Client: The target is a 3'-5' exonuclease from Alphaproteobacteria, an enzyme type that trims nucleic acids from the 3' end. The sequence may be only one domain of it.
Target sequence: MLEKTTSVTPRLVADHCKKLTKDEINSLPIRRWEGPIHLVRDDNQVALAVDRLKNETLLGFDTETKPVFRKGISHLPSLLQLAGEELVYLFQLNRLTHFAPLQELMEDHHVAKVGVGIAQDMDQLRAIFSFNPVQCHDLGDMARAMGIESHGLRTMAARFFNFRISKRAQCSNWDSPVLKPFQITYAATDAWISREIFLAMRGEGSRAFDKLAI
Starting binder sequence, 94 residues: MKEDYKEIIKELKKYVKELDLDEKQREVFMEILDLMLDFLKDTDEPDLKKMFKAHFKNSLDDFDIDEQKEYRALFKRILKKLNELLKEEEERER

The predicted pose of the binder on its target:
């Protein structure tokens, strides 16, 4: 089998336990997801997207929410990102009304969902559509259990892979009906790297960790 | 009130153009201000200072460490101008 051309090589376990300084991270090159991205904006696309995603055993997971710059306002996520092995799906939640296929995916015990802060993200998604999440694993909690000092998405990416990922789009307007290319790349990258971090942690040899894949 | 905030951001863009910035520095702050204008399309009465600070922080983290000190100095100057423009608008409204 051909190896993925965008694969990352994790470093030794001992190196991964110690936290990088902010200056060390900022000296690293920026990388991003360079594979296919499918933006799902219409209800008629959701079932096909989920049919593809249900074949995955592991999905990188993230959401994007319009930042709050006004008193007394809160927002629900407007974007859901699910990264498979070779492509990333982005679901513009504020343009969709038919969530049954996504409910099936979130409730599918054969499909693991991994991300940082995933429980809170799932709680926010449940305000949009009904589901009982299963096989959800928090990368930060996993890092803590392994004695790794870095628990955030960007710090773990830097620690495991010797690159950093851009924060540029983080505070952009995610409620915009037409997302700009830099927003699409940013969102896809966050989900992609969540999946890669999980794989890097599993590749460091925990038998308990291997059972999560089953 | 959206129009007042829009005018404040436009004045800040003029101020940025008058600063002695290199091309990259100008592009960074102009992009931040354009992102703030994009928010005004669907956000009433935003905290412009909070918005400017958040976008700058994220942009700063994308730069090499040896560039960050200079960008922080520029940010402080532009933020000071934003504070002046906000105060002037507040005084006109009273």
């Amino acid at each position: 089998m051909l190896e993925k051309t965008t694969s990352v090589t994790p470093r030794l376990v001992a190196d991964h336990c110690k936290k990088l300084t902010k200056d060390e991270i900022n000296s690293l090159p920026i990388r991003r997801w360079e594979g296919p991205i499918h933006l799902v904006r219409d209800d008629n696309q959701v079932a096909l997207a989920v049919d593809r995603l249900k074949n995955e055993t592991l999905l990188g997971f993230d959401t994007e929410t319009k930042p709050v710059f006004r008193k007394g306002i809160s927002h629900l996520p407007s974007l859901l990102q699910l990264a498979g092995e070779e492509l990333v799906y982005l679901f513009q939640l504020n343009r969709l009304t038919h969530f049954a296929p996504l409910q099936e995916l979130m409730e599918d015990h054969h499909v693991a969902k991994v991300g940082v802060g995933i429980a809170q993200d799932m709680d926010q998604l449940r305000a949009i559509f009904s589901f009982n999440p299963v096989q959800c694993h928090d990368l930060g909690d996993m890092a803590r259990a392994m004695g790794i000092e870095s628990h955030g998405l960007r710090t773990m990416a830097a620690r495991f892979f010797n690159f950093r990922i851009s924060k540029r789009a983080q505070c952009s307007n995610w409620d915009s009906p037409v997302l700009k290319p830099f927003q699409i790349t940013y969102a896809a990258t966050d989900a992609w790297i969540s999946r890669e971090i999980f794989l890097a942690m599993r590749g460091e040899g925990s038998r308990a960790f291997d059972k999560l894949a089953i | 009130m959206k129009e007042d905030y829009k005018e404040i951001i436009k004045e800040l863009k003029k101020y940025v153009k008058e600063l002695d910035l290199d091309e990259k520095q100008r592009e960074v702050f102009m992009e931040i201000l354009d992102l703030m204008l994009d928010f005004l399309k669907d956000t009433d009465e935003p905290d412009l200072k909070k918005m400017f600070k958040a976008h700058f922080k994220n942009s700063l983290d994308d730069f090499d460490i040896d560039e960050q000190k200079e960008y922080r100095a520029l940010f402080k100057r532009i933020l000071k101008k934003l504070n002046e423009l906000l105060k002037e608008e507040e005084e006109r409204e009273r």
What does the binding site look like?

Consultant: It is a basic surface with a greasy patch. One target loop offers K66, P67, V68, F69, R70 and I73; another runs from R164 to S176 and includes K167, R168, C171 and N173. Target helices add K22, D23, N26 and F182. The starting binder sets its helices 2 and 3 against this. Its acids E31, D42, D61, D62 and D64 face target lysines and arginines, while F39, K50, M51 and A54 gather around the target's F69. Both the structures and the binding effects here are computed estimates, and only experiments could confirm them.

Client: Take F39H/M51A first. What do those two binder residues do?

Consultant: F39, on helix 2, lies against the target's K66, P67, F69, S172 and N173. M51, on helix 3, covers the target's F69. Together the substitutions are predicted to diminish binding, so the starting design remains the current lead. The model gives no trustworthy placement for either new side chain. A plausible reason is lost greasy cover, since alanine is much smaller than methionine, but the pair can't be separated.

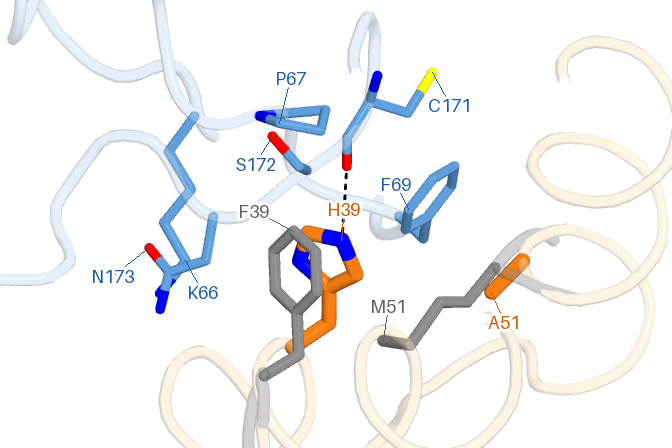
Close-up of F39H from the F39H/M51A candidate, with the old side chain in gray, the new one in orange and target residues K66, P67, F69, C171, S172 and N173 in blue. Each close-up shows one of several predicted models, with close polar atoms joined by dashes; the text counts only contacts that most of the models share.

Client: Now D38E/K50E. One keeps its charge and the other reverses it.

Consultant: D38, on helix 2, has only slight contact with the target's N173 and K180. K50, on helix 3, uses its side chain to hydrogen-bond the backbone of the target's V68, and it also rests on F69. This candidate is predicted to diminish binding sharply, and the lead is unchanged. Neither glutamate is placed with confidence, so the contacts don't explain the drop. Losing the lysine's positive charge may matter, but so may the longer acid at 38.

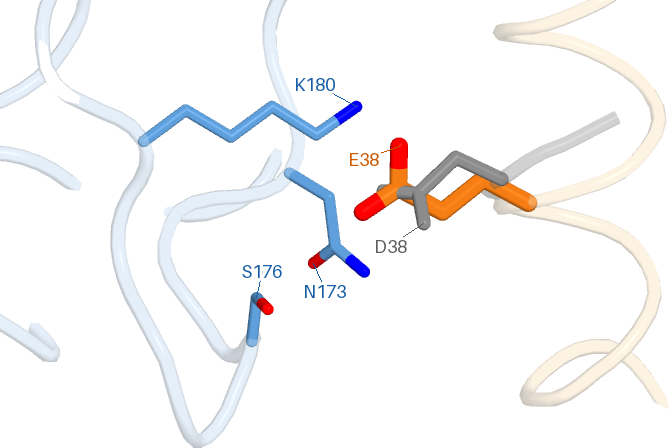
Close-up of D38E from the D38E/K50E candidate, with target residues N173, S176 and K180.

Client: What about T43E by itself?

Consultant: T43 sits in the loop after helix 2 and hydrogen-bonds the target's K66. Replacing it with glutamate is predicted to boost binding, and T43E becomes the current lead. E43 now forms a salt bridge with K66. Two contacts elsewhere disappear: the D42 backbone hydrogen bond to K66 and the packing of D61 on the target's K167. The likely reason for the net gain is simple charge pairing, a negative side chain beside a positive one.

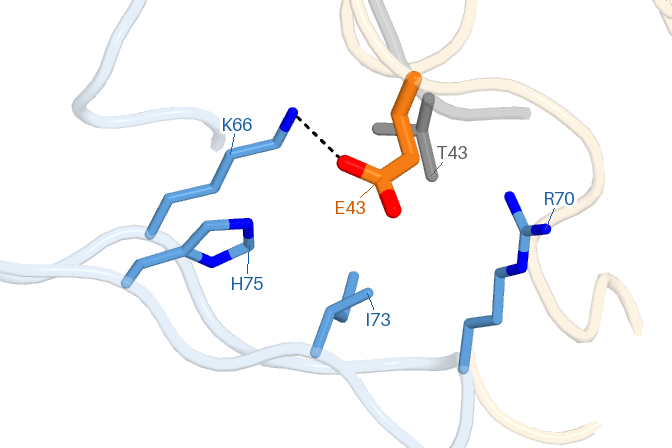
Close-up of T43E, with target residues K66, R70, I73 and H75.

Client: On top of T43E, consider D42F/D61N. Both remove an acid.

Consultant: D42, on helix 2, has a salt bridge with the target's K66 and a hydrogen bond to N173. D61, on helix 3, has salt bridges with the target's K22 and K167, plus a backbone hydrogen bond to R164. The double substitution is predicted to cut binding severely, so T43E stays in the lead. F42 keeps only a backbone hydrogen bond to K66 and leans on the target's P177. N61 retains the R164 bond and packs on K167. The probable cost is two negative charges lost from a basic site.

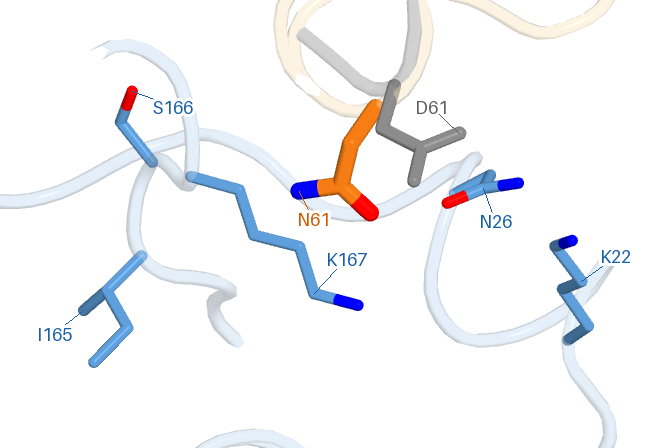
Close-up of D61N from the D42F/D61N candidate, with target residues K22, N26, I165, S166 and K167.

Client: And D38E/D62S?

Consultant: In the current lead, D38 makes a backbone hydrogen bond to the target's N173 and a salt bridge with K180. D62, on helix 3, packs on the target's I30 and S166, and its side chain hydrogen-bonds S166 and the backbone of K167. Binding is predicted to diminish greatly with this pair, and T43E remains the lead. No dependable placement emerges for E38 or S62. Serine is smaller and uncharged, which could weaken the hold at 62, but the share owed to each substitution is unknown.

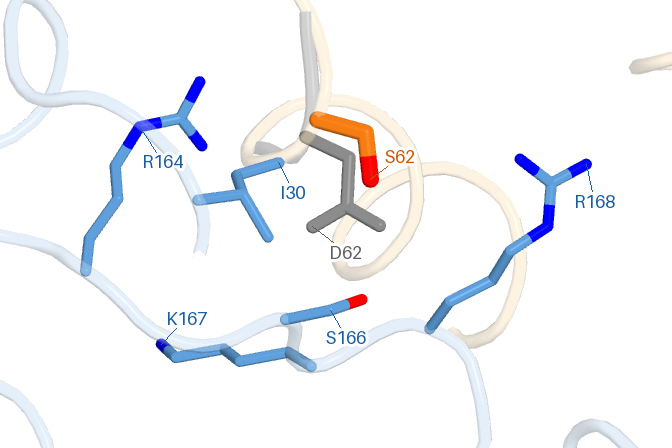
Close-up of D62S from the D38E/D62S candidate, with target residues I30, R164, S166, K167 and R168.

Client: L35N changes a greasy residue to a polar one. What is at stake there?

Consultant: L35, on helix 2, packs on the target's F182. The asparagine is predicted to diminish binding, so the lead stands. N35 makes only glancing contact with the target's K180 and F182. Elsewhere F39 picks up packing on the target's C171, and D61 on K167, without making up the difference. The likely reason is that asparagine is shorter and more polar than leucine, so it covers the phenylalanine poorly.

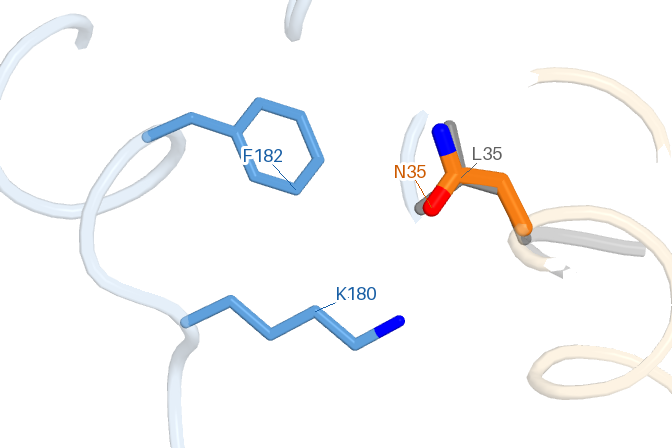
Close-up of L35N, with target residues K180 and F182.

Client: Let's return to position 38, with D38L alone.

Consultant: The aspartate there has its backbone hydrogen bond to the target's N173 and its salt bridge with K180. Leucine is predicted to diminish binding by a large margin, and T43E is still the lead. The model is unsure where L38 goes, so its contacts can't be read. Here nothing else changed, so the penalty belongs to this substitution. Leucine cannot carry the negative charge that pairs with K180, which may be part of the cost.

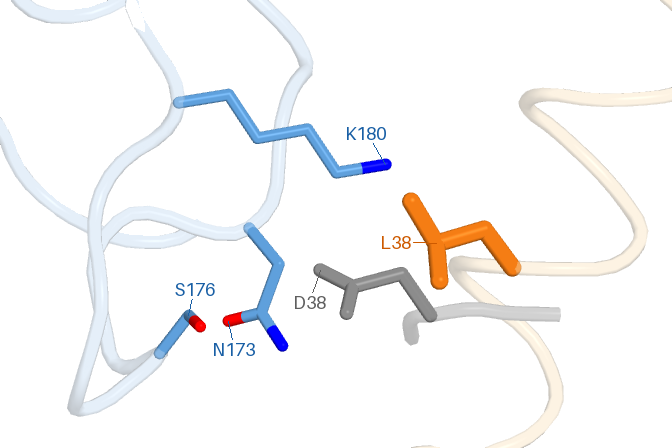
Close-up of D38L, with target residues N173, S176 and K180.

Client: F39H again, now with L48M?

Consultant: F39 packs on the target's K66, P67, F69, S172 and N173, while L48, on helix 3, has no lasting contact with the target. The pair is predicted to leave binding about level, so it is not carried forward. H39 keeps the packing except on S172, and its side chain gains a hydrogen bond to the backbone of the target's C171. M48 still touches nothing steadily. D61 regains packing on K167, but D44 loses its backbone hydrogen bond to R70 and H55 its bond to the C171 backbone. Histidine is aromatic yet polar, so it can plausibly replace much of what phenylalanine did.

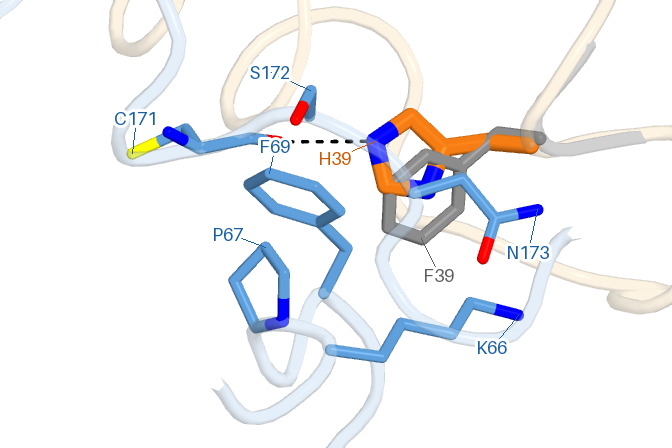
Close-up of F39H from the F39H/L48M candidate, with target residues K66, P67, F69, C171, S172 and N173.

Client: Then D38G/A54K, which strips one side chain and enlarges another.

Consultant: D38 has the contacts already described, to the target's N173 and K180. A54, on helix 3, nestles against the target's F69 and C171. This candidate is predicted to weaken binding drastically, and the lead does not move. Neither new residue is placed reliably. Glycine has no side chain to carry a charge, and lysine is bulky and charged where a small residue met a greasy patch. Either could be responsible.

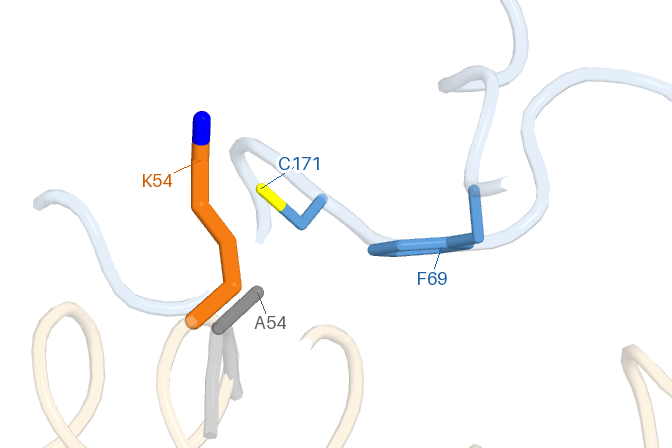
Close-up of A54K from the D38G/A54K candidate, with target residues F69 and C171.

Client: What if F39H comes with H55I instead?

Consultant: F39 has the packing listed before. H55, on helix 3, packs on the target's C171 and hydrogen-bonds its backbone. This combination is predicted to boost binding, so the current lead now carries T43E/F39H/H55I. H39 again covers K66, P67, F69 and N173 and bonds the C171 backbone, while I55 only grazes C171. D61 also packs on K167. One possible reading is that H39 takes over the polar contact H55 gives up. The gain belongs to the pair, as neither substitution has been tested alone.

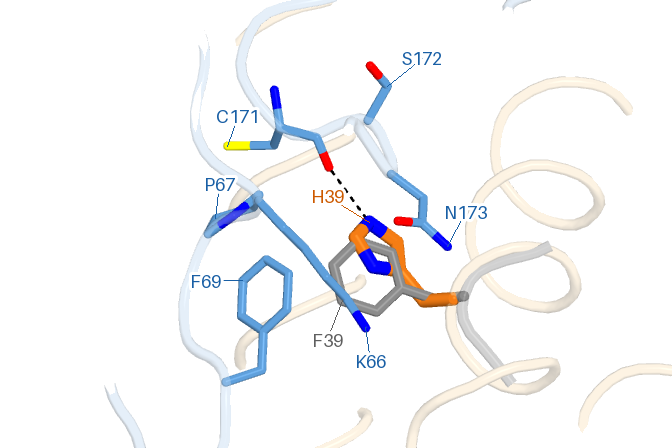
Close-up of F39H from the F39H/H55I candidate, with target residues K66, P67, F69, C171, S172 and N173.

Client: Next, D42A/E45Q on that lead.

Consultant: D42 holds the target's K66 by a salt bridge and N173 by a hydrogen bond. E45, in the loop, only brushes the target's R70. The two substitutions are predicted to diminish binding, leaving the lead as it was. A42 merely skims K66 and N173, and Q45 brushes R70 much as before. Alanine offers neither charge nor a polar group, which probably accounts for some of the loss, though E45Q also removes a charge.

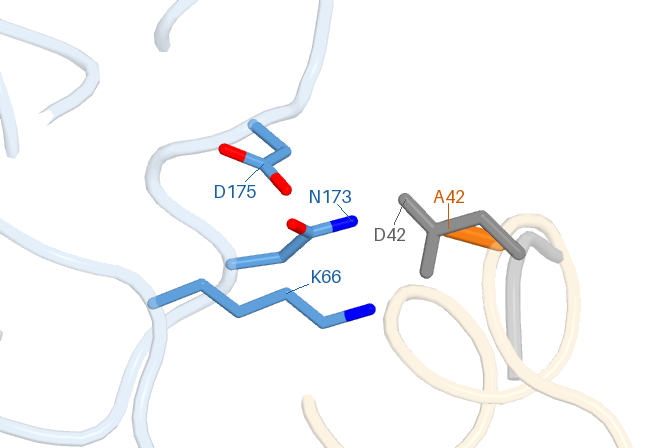
Close-up of D42A from the D42A/E45Q candidate, with target residues K66, N173 and D175.

Client: F63Y alone adds just a hydroxyl. What does F63 do now?

Consultant: It sits in the loop before helix 4 and lightly touches the target's N26 and R164. Tyrosine is predicted to diminish binding, so it is set aside. Y63 has no steady contact. N58 gains a hydrogen bond to the target's Q170, but D61 loses its packing on K167 and D62 its side-chain bond to the K167 backbone. Why so small a change would disturb those neighbours isn't clear from the contacts.

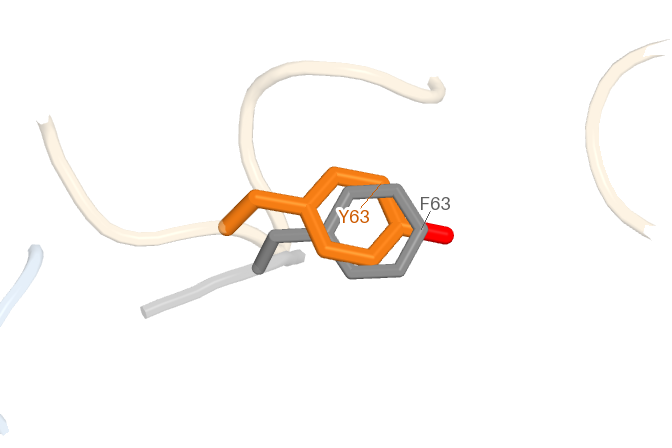
Close-up of F63Y, where no target residue is close enough to be drawn.

Client: How about E31D/L35Y?

Consultant: Both are on helix 2. E31 forms a salt bridge with the target's R168, and L35 packs on F182. Together these substitutions are predicted to diminish binding heavily, and the lead holds. Neither D31 nor Y35 settles into a confident position. Aspartate keeps the charge but is shorter, and tyrosine is much bulkier than leucine, so a poor fit at either place is possible.

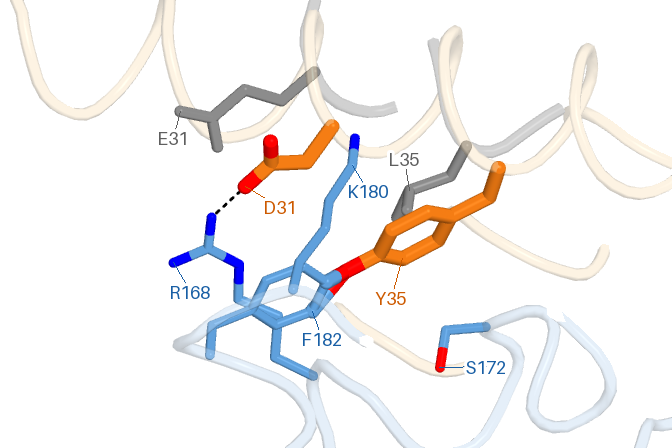
Close-up of L35Y and E31D, with target residues R168, S172, K180 and F182.

Client: And L35Q/N58A?

Consultant: L35 packs on the target's F182, and N58, on helix 3, packs on K167. The pair is predicted to boost binding, so both join the current lead, which is now T43E/F39H/H55I/L35Q/N58A. Q35 still packs on F182. A58 has only light contact with K167, R168 and Q170. H39 gains a side-chain hydrogen bond to the backbone of the target's N173, while I65 loses its packing on D23. Glutamine is longer than asparagine, which may let it keep the F182 contact. How the gain divides between the two is unknown.

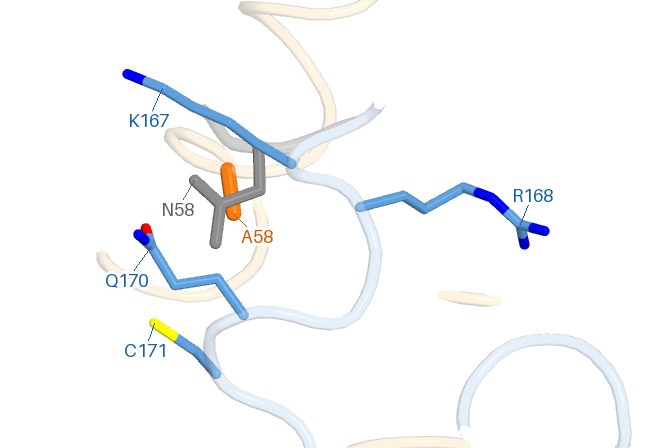
Close-up of N58A from the L35Q/N58A candidate, with target residues K167, R168, Q170 and C171.

Client: D42S/I65L puts a small polar residue at 42. What changes?

Consultant: D42 has its salt bridge with the target's K66 and its hydrogen bond to N173, but it also lies near D175, a like charge. I65, on helix 4, barely meets the target's D23. Predicted binding is essentially unchanged, so the lead is kept. S42 hydrogen-bonds both K66 and N173, and L65 packs on D23. Serine's polarity may offset the lost charge, with relief from D175 perhaps helping.

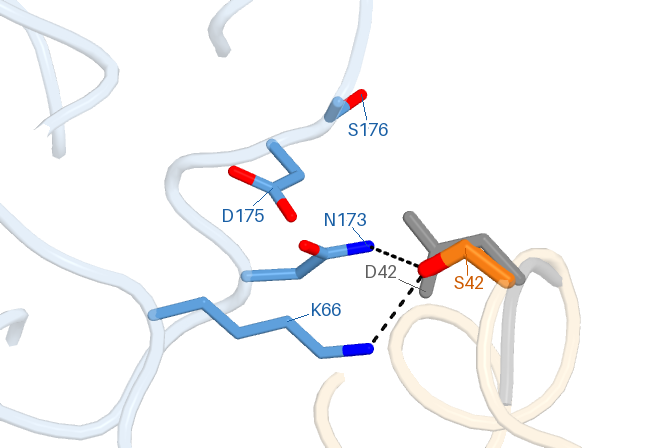
Close-up of D42S from the D42S/I65L candidate, with target residues K66, N173, D175 and S176.

Client: F63Y returns, paired with E67M.

Consultant: F63 still has light contact with the target's N26 and R164, and E67, on helix 4, has no steady contact. This candidate is predicted to bind about as well as the lead, which therefore stays. Y63 keeps the same light touches, and M67 reaches nothing. With contacts this similar, a flat result is unsurprising. Whether E67M or the changed background makes tyrosine easier to accept here can't be told.

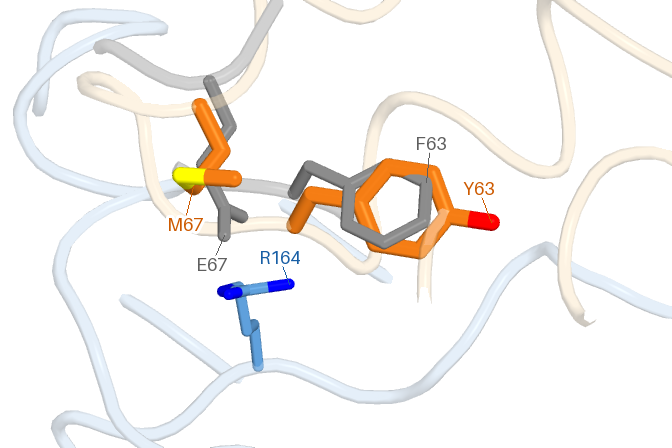
Close-up of F63Y and E67M, with target residue R164.

Client: Now E31M/P46F, which puts greasy side chains in both places.

Consultant: E31 packs on the target's R168 and forms a salt bridge with it. P46, in the loop, slightly touches F69 and R70. The pair is predicted to diminish binding, and the lead survives. M31 still packs on R168 but has no salt bridge. F46 packs on F69, and E43 gains a hydrogen bond to the target's H75. The lost charge pairing with R168 is the likeliest cost, though P46F could contribute.

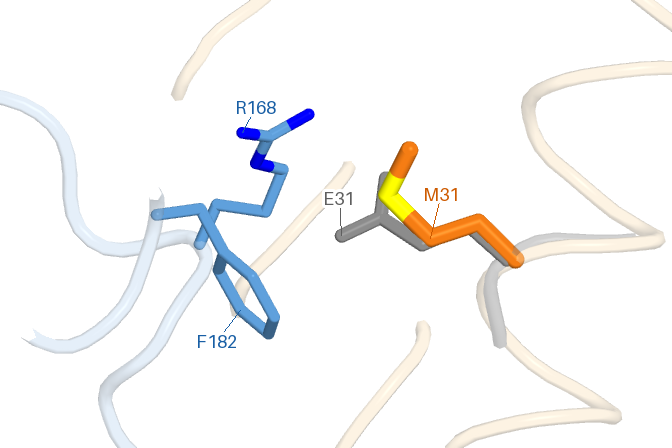
Close-up of E31M from the E31M/P46F candidate, with target residues R168 and F182.

Client: Finally, E43Y/D61L. What do the acids hold at this point?

Consultant: E43 has its salt bridge with the target's K66. D61 has a salt bridge with K167, packs on it, and makes a backbone hydrogen bond to R164. Replacing both is predicted to diminish binding very strongly, so the lead is retained. Yet Y43 gains many contacts: packing on K66, F69, R70 and I73, and hydrogen bonds to H75 and the backbones of P67 and F69. L61 keeps the packing and the R164 bond. D42 also packs on K66, and K50 bonds the V68 backbone. The contact list alone would not foretell this drop; losing two negative charges at a basic site is the likeliest explanation.

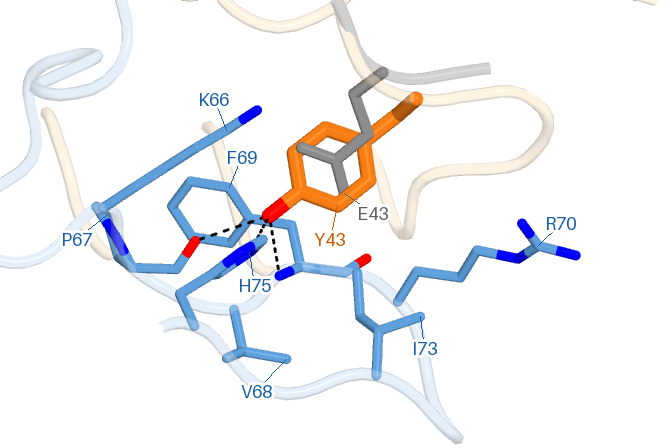
Close-up of E43Y from the E43Y/D61L candidate, with target residues K66, P67, V68, F69, R70, I73 and H75.

Client: So which design stands at the end?

Consultant: The one carrying T43E/F39H/H55I/L35Q/N58A, which is predicted to bind far better than the starting design.
Final binder sequence: MKEDYKEIIKELKKYVKELDLDEKQREVFMEILDQMLDHLKDEDEPDLKKMFKAIFKASLDDFDIDEQKEYRALFKRILKKLNELLKEEEERER

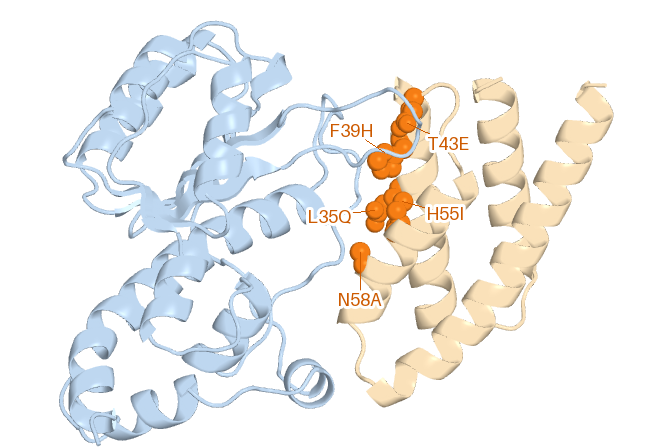
The whole final complex, with the target in pale blue, the binder in pale orange, and the side chains that differ from the start shown as orange spheres.

Client: What does this target want from a binder?

Consultant: The predictions favor acids facing its lysines and arginines. Glutamate at 43 is the clearest case, since it improved on threonine by itself, beside K66. E31 facing R168, D61 facing K167, and D62 facing S166 and K167 also look worth keeping, though they were changed only in pairs. D38 seems least forgiving: leucine alone was costly, and so were the pairs containing glutamate or glycine. Position 42 favors a polar side chain that can hold K66 and N173. Serine was tolerated alongside I65L, whereas the pairs with alanine or phenylalanine fared worse.

Around the target's F69, the predictions favor keeping K50, M51 and the small A54, again with the doubt that comes from paired changes. Histidine suits 39 when H55I accompanies it. Position 35 needs enough reach to cover F182: glutamine served within a favorable pair, asparagine alone fell short, and tyrosine failed alongside E31D. Alanine at 58 is acceptable in that same favorable pair. F63 is the safer choice, as tyrosine was harmful alone but neutral with E67M in a later lead.

What to avoid, then, is giving up acids for greasy side chains, even when the new residue appears to touch more of the target, and putting bulk or charge at 54 without testing it alone.